User: How does a nanobody grip a surface that mixes greasy side chains, charged ones and exposed strand backbone? The target is YoeB, a putative mRNA interferase from Bacteroidota.

Target: MGKYSVELVGTSKEDLQKIHKSGNKAIIKKIEALFLELSEHPQTGTGKPERLKNLPDMWSRRLDKKNRLLYTISEDLVVVYVVSLQGHYDDK

Starting nanobody: QVQLQESGGGSVQPGGSLTLSCAASGYTDGFIYTGWFRQAPGKENEGVAAIFSGSRVATYADSVKGRFTISRDNAKDTVYLRMNSLKPEDTAIYYCASSYSFSFKPEYFDYWGQGTQVTVSS

Structure prediction before any mutation:
């Protein structure tokens, strides 16, 4: 466990429940690995961490070809807020 | 409704071992992190150990590293805490809890068991 708590807010709890019901165990393991990374080093790691162009305080990690994990970082509260797990913002 | 039921608590001498179990029932879809908290008399509730449901990667409090092992049997929806080399300061009520979040802070846990007493004394 790193210093950051990783809290699900916005739609992310419902998104996680949907992913679980779909039976996609690979995505669940990817989410868990990202949560561990976010708790330790929220700005670096797997899934191509990057800030969104139109939401400068919002960060993205890739879950798969179509899905993103979107999050914000509070250094004051030492929390990473995971806002969405099913966002898809790409140039298809 | 989700229910968590602890078992395996009891009294042992210092240096002894116990294994706690936490059986989950009801709707548990989407819980990502299940673990154990403990509260000794006059002390705050503290995280002990927790485990991811999918990957089974575990996290431990510094005070129990090397002595306690958390594991998970997803077929039985049960989480285990094997406690070795027990010390008097491990005496507490141990609570099982589950979360959609990843934290060791009790306020981030959504569902709680009723607790099981562990007493370590000579």
């Amino acid at each position: 466990m790193g210093k950051y708590s990783v809290e699900l807010v916005g739609t992310s709890k419902e998104d996680l429940q949907k992913i679980h019901k779909s039976g996609n165990k690979a995505i669940i393991k990817k989410i868990e690995a990202l949560f561990l990374e976010l708790s330790e080093h929220p700005q670096t790691g797997t899934g191509k961490p990057e800030r969104l162009k139109n939401l400068p305080d919002m960060w993205s990690r890739r879950l798969d070809k179509k899905n993103r994990l979107l999050y914000t970082i509070s250094e004051d509260l030492v929390v990473v807020y995971v806002v969405s797990l099913q966002g898809h913002y790409d140039d298809k | 409704q989700v229910q968590l039921q602890e078992s395996g608590g009891g009294s042992v001498q210092p240096g002894g071992s116990l294994t706690l179990s936490c059986a989950a029932s009801g709707y548990t879809d989407g819980f990502i992190y299940t673990g154990w908290f403990r509260q000794a008399p006059g002390k705050e509730n503290e995280g002990v150990a927790a485990i991811f449901s999918g990957s089974r990667v575990a996290t431990y409090a510094d005070s129990v590293k090397g002595r306690f092992t958390i594991s998970r049997d997803n077929a039985k929806d049960t989480v285990y805490l094997r406690m070795n080399s027990l010390k008097p300061e491990d005496t507490a009520i141990y609570y099982c809890a589950s979360s959609y979040s990843f934290s060791f802070k009790p306020e981030y846990f959504d569902y709680w068991g009723q607790g099981t007493q562990v007493t370590v004394s000579s």

Advisor: It needs to cover the nonpolar patches while giving buried polar groups a partner. All structures and binding effects here are computed, not measured. Numbering runs sequentially along each chain, without an antibody scheme. Mutations are always in the nanobody, and each variant is built on and compared with the best design so far.

User: S55 in CDR2 hydrogen-bonds to target E32 through both backbone and side chain. Should I worry about S55D?

Advisor: Yes, binding is predicted to worsen greatly, so serine stays. Aspartate touches target K29, but the side-chain bond disappears, as does one from neighbouring S53. Placing a negative charge beside E32 probably adds repulsion.

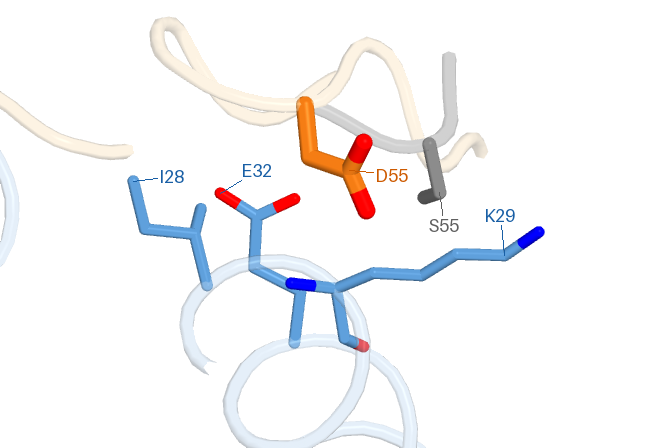
S55D near target I28, K29 and E32, with the old side chain gray, the new one orange and target residues blue. Only one of the repeated predictions is pictured each time, with dashes for its possible hydrogen bonds; the text counts only contacts that most of the models share.

User: Y27 in CDR1 only grazes target Q17 and K21. Any predicted benefit from Y27F?

Advisor: No benefit, no harm, and it is not kept. Phenylalanine still brushes Q17, suggesting the hydroxyl matters little at this edge.

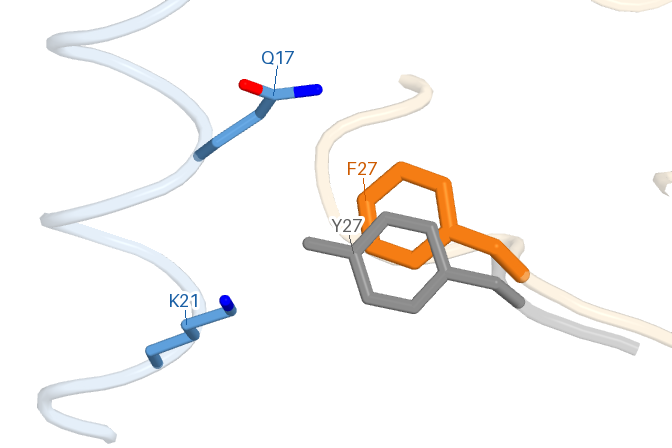
Y27F beside target Q17 and K21.

User: G54 in CDR2 offers target E32 just a backbone hydrogen bond. Would G54V hurt?

Advisor: No, it should help, making this the best design so far. Valine keeps that bond and rests against target I28 and K29, probably covering nonpolar surface that glycine leaves bare.

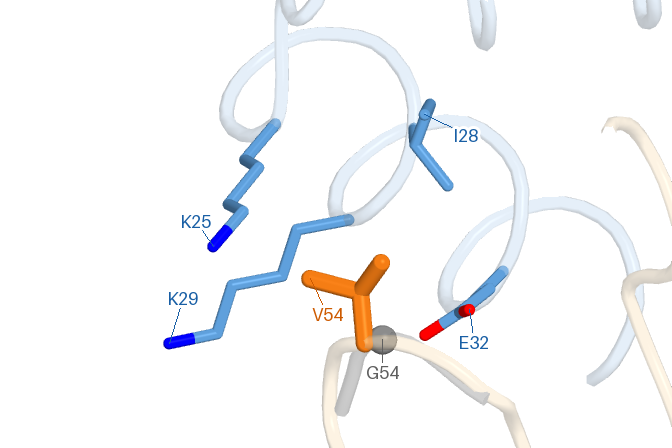
G54V with target K25, I28, K29 and E32.

User: S53 and S55 bond to target E32, T59 touches target M1, and Y100 in CDR3 lies against target K13 and Q17, bonding to the latter. Is S53H+S55R+T59F+Y100L a concern?

Advisor: Yes, predicted binding weakens, and none of it carries forward. F59 reaches target L36 and L100 reaches target L16, but the side-chain bonds to E32 and Q17 vanish, along with S101's bond to target L8. Those losses may outweigh the added packing, though no single mutation can be blamed.

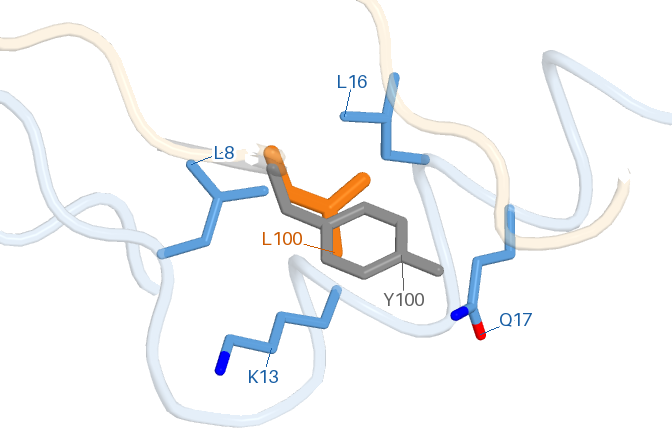
Y100L among target L8, K13, L16 and Q17.

User: F102 in CDR3 sits among target V6, F35, L36 and S39, pairing backbones with V6. Anything to gain from F102Y?

Advisor: Yes, a predicted benefit, and it becomes the best design so far. Tyrosine preserves those contacts and also touches target M1. The slightly longer aromatic side chain may fill this patch more completely.

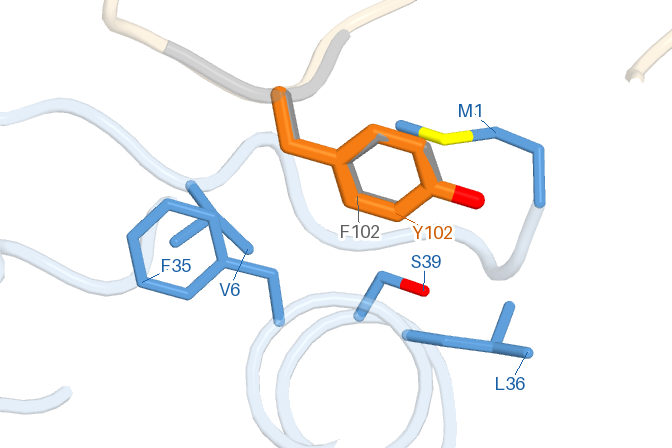
F102Y amid target M1, V6, F35, L36 and S39.

User: With that ring lying against the patch, would Y102K cost anything?

Advisor: Yes, it's predicted to hurt badly, so tyrosine remains. Lysine retains the backbone pairing and touches target S39, but loses M1, F35, L36 and the packing on V6. A flexible, charged chain seems a poor cover for this greasy surface.

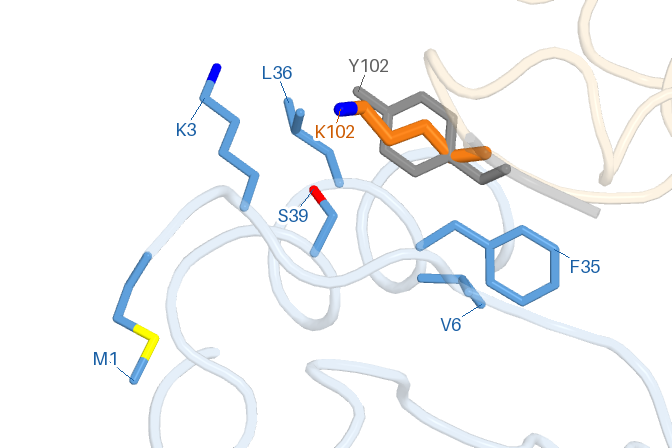
Y102K with target M1, V6, F35, L36 and S39.

User: Next door, S101 hydrogen-bonds to the backbone of target L8. Is S101L risky?

Advisor: Yes, modelled binding is far weaker, and it is dropped. Leucine contacts target E7 and L8 but cannot make that bond, likely leaving a backbone group covered without a partner.

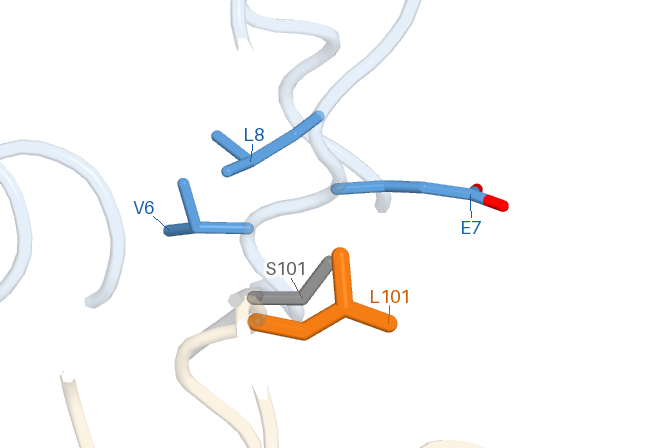
S101L beside target V6, E7 and L8.

User: In CDR1, D29 skims target Q17 and H20, and G30 skims L16 and H20. V54 rests on target I28 and K29, and S101 bonds to L8. Does D29Y+G30N+V54I+S101N offer anything?

Advisor: Yes, a predicted gain, giving a new best design so far. Y29 lies against target H20 and adds a backbone hydrogen bond to it, N30 meets Q17, and I54 extends to K25. N101 touches E7 while preserving the L8 bond that leucine loses. Broader contact with polar bonds intact is a plausible explanation, but the credit belongs to the group.

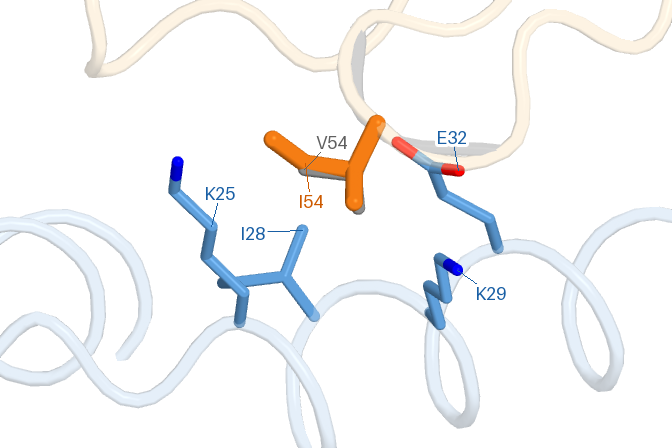
V54I with target K25, I28, K29 and E32.

User: Y108 in CDR3 lies across target S5 and E7. Would Y108S weaken the modelled grip?

Advisor: Yes, it's predicted to hurt, so Y108 stays. Serine hydrogen-bonds to E7, but the ring's packing goes, as do S103's packing on S5 and Y29's bond to target H20. The new bond apparently cannot replace a broad, flat contact.

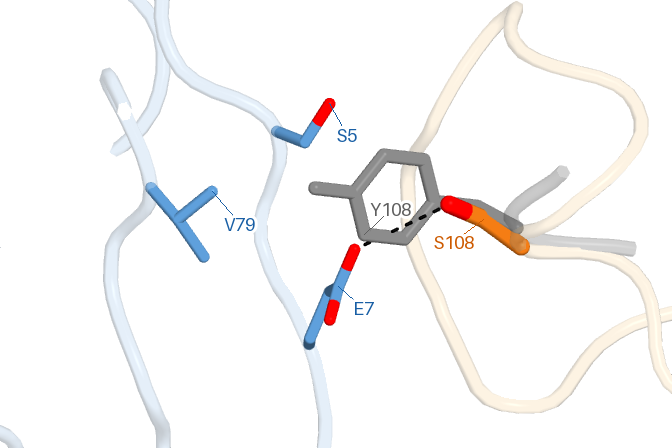
Y108S near target S5, E7 and V79.

User: N30 touches target Q17, F52 and S53 engage target E32, and I54 covers target K25, I28 and K29. Should N30Q+F52N+S53K+I54G worry me?

Advisor: Yes, it fares far worse in the predictions and is discarded. No reliable bound arrangement emerges, so new contacts cannot be read. Stripping hydrophobic bulk and a hydroxyl from CDR2 together might be responsible.

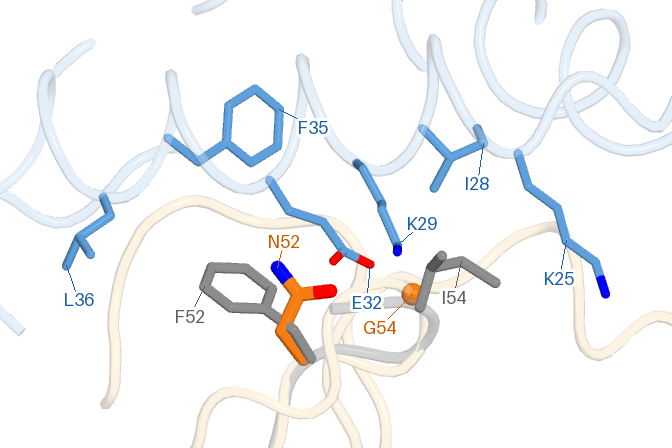
I54G and F52N, with the variant laid onto the earlier design's pose, near target I28, K29, E32 and F35.

User: Y29 and N30 meet target H20 and Q17, N101 meets E7 and L8, and Y102 covers the patch around F35. Any advantage in restoring the starting residues with Y29D+N30G+N101S+Y102F?

Advisor: None. It's a large predicted liability, so the reversions are dropped. CDR1 returns to glancing contact, position 101 leaves target E7, and position 102 leaves M1. Isoleucine at 54 apparently cannot sustain the gains alone.

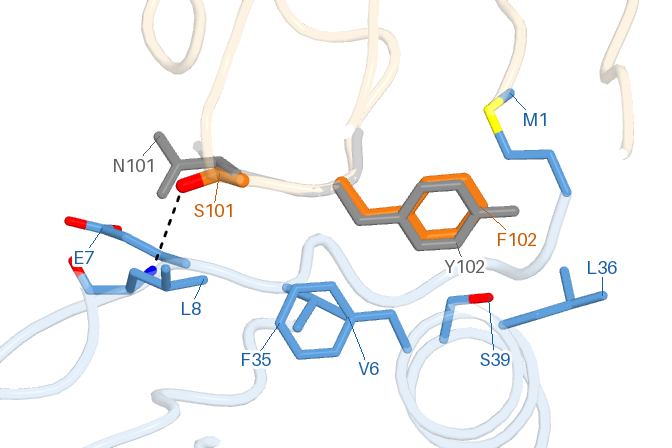
Y102F and N101S with target M1, V6, E7, L8 and F35.

User: Back to S55, whose hydroxyl bonds to the negatively charged target E32. Would S55R on its own do harm?

Advisor: Yes, it's predicted to hurt greatly, and serine stays. Arginine lies along target K29, E32 and A33, yet loses the side-chain hydrogen bond. Since either charge fares badly, a small, well-placed hydroxyl is probably what this spot needs.

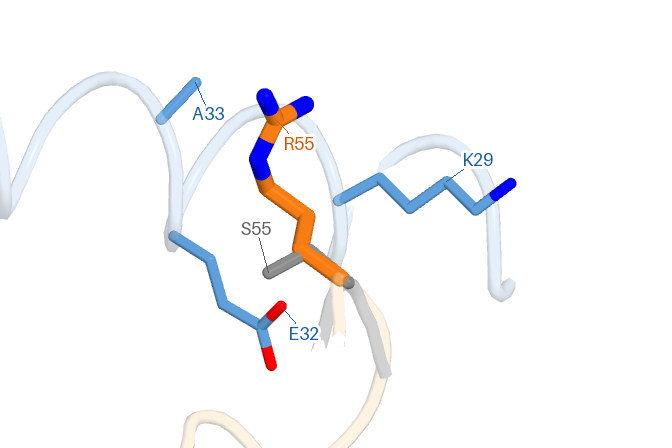
S55R beside target K29, E32 and A33.

User: Y108 still spans target S5 and E7. Should I be wary of Y108Q?

Advisor: Yes, binding is expected to worsen, so it is not adopted. Glutamine both touches and bonds to E7, but gives up S5. As with serine, the ring's coverage seems worth more than a polar bond.

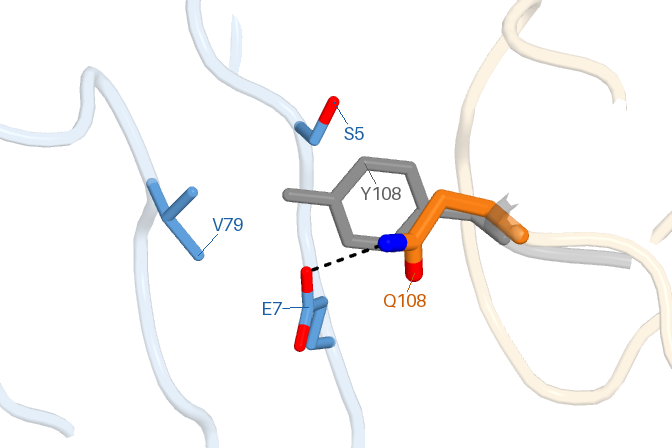
Y108Q near target S5, E7 and V79.

User: Y27 grazes target K21, F52 leans on E32, T59 touches M1, and S103 bonds to S5. Any benefit from Y27L+F52G+T59S+S103K?

Advisor: None. Predicted binding is far worse, and the set is discarded. The model finds no dependable placement, so contacts cannot explain it. Both variants that replace F52 end this way, which hints that its ring matters without isolating it.

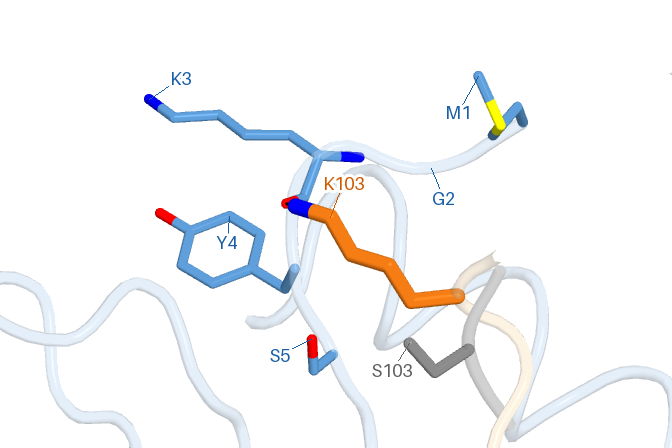
S103K beside target M1, G2, K3, Y4 and S5.

User: Y29 rests on target H20 and bonds to it through the backbone. Would Y29Q hurt?

Advisor: No, likely no real effect on predicted binding, and Y29 is retained. Glutamine loses the bond and hardly reaches H20, so that contact appears dispensable.

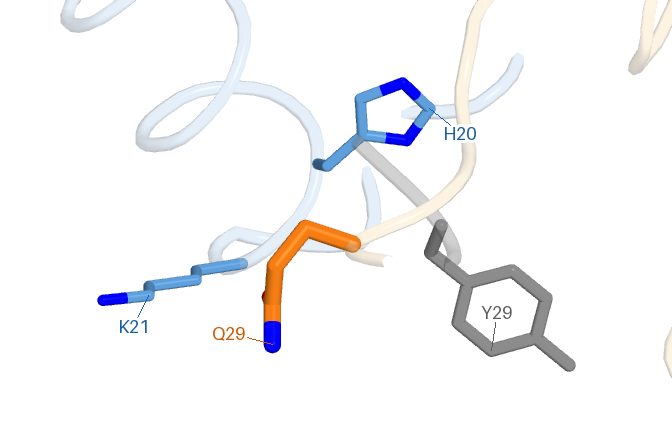
Y29Q near target H20 and K21.

User: N30 sits against target Q17. Could N30V spoil things?

Advisor: No, it seems to leave predicted binding alone, and N30 stays. Valine touches target H20 instead, apparently an even trade at a tolerant edge.

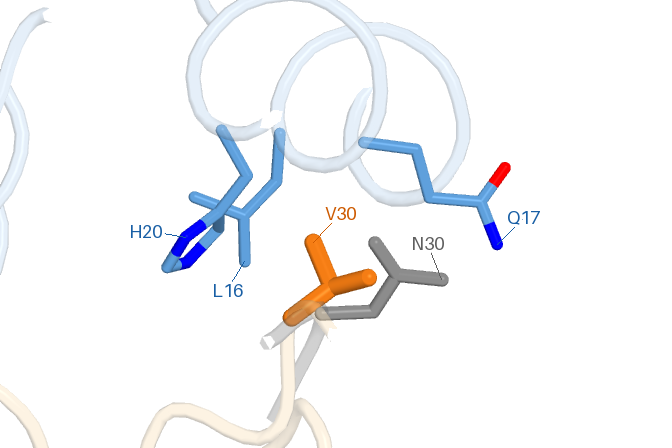
N30V with target L16, Q17 and H20.

User: Which design comes out best overall, and what does this target want?

Advisor: The one carrying D29Y+G30N+G54I+S101N+F102Y, predicted to bind far better than the start, with a confidently modelled interface.

Final nanobody: QVQLQESGGGSVQPGGSLTLSCAASGYTYNFIYTGWFRQAPGKENEGVAAIFSISRVATYADSVKGRFTISRDNAKDTVYLRMNSLKPEDTAIYYCASSYNYSFKPEYFDYWGQGTQVTVSS

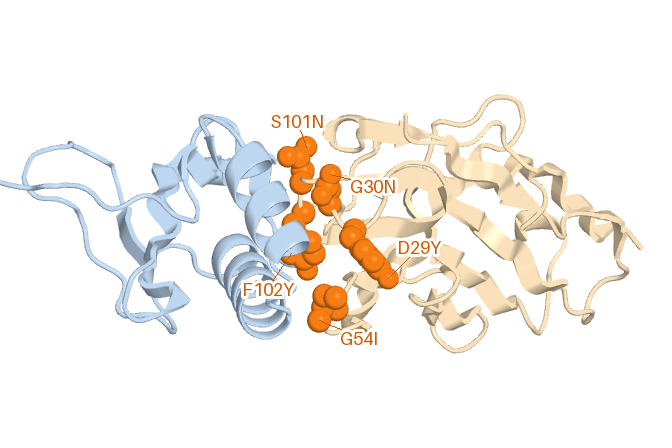
The whole final complex, with the target pale blue, the binder pale orange and side chains that differ from the start as orange spheres.

The predictions favor an interface carried by CDR3 and CDR2. In CDR3, they favor an aromatic at 102, preferably tyrosine, over target M1, V6, F35 and L36, and another at 108 across S5 and E7. Position 101 suits a small polar side chain that bonds to the target's L8 backbone. In CDR2, they favor a branched hydrophobe at 54 against target I28 and K29, and serine at 55 bonding to E32.

Binder F52, S53, Y100 and S103 look worth keeping, though they are only changed in groups. CDR1 positions 27, 29 and 30 appear more forgiving. The predictions argue against either charge at 55, lysine at 102, leucine at 101, and trading the ring at 108 for a hydrogen bond.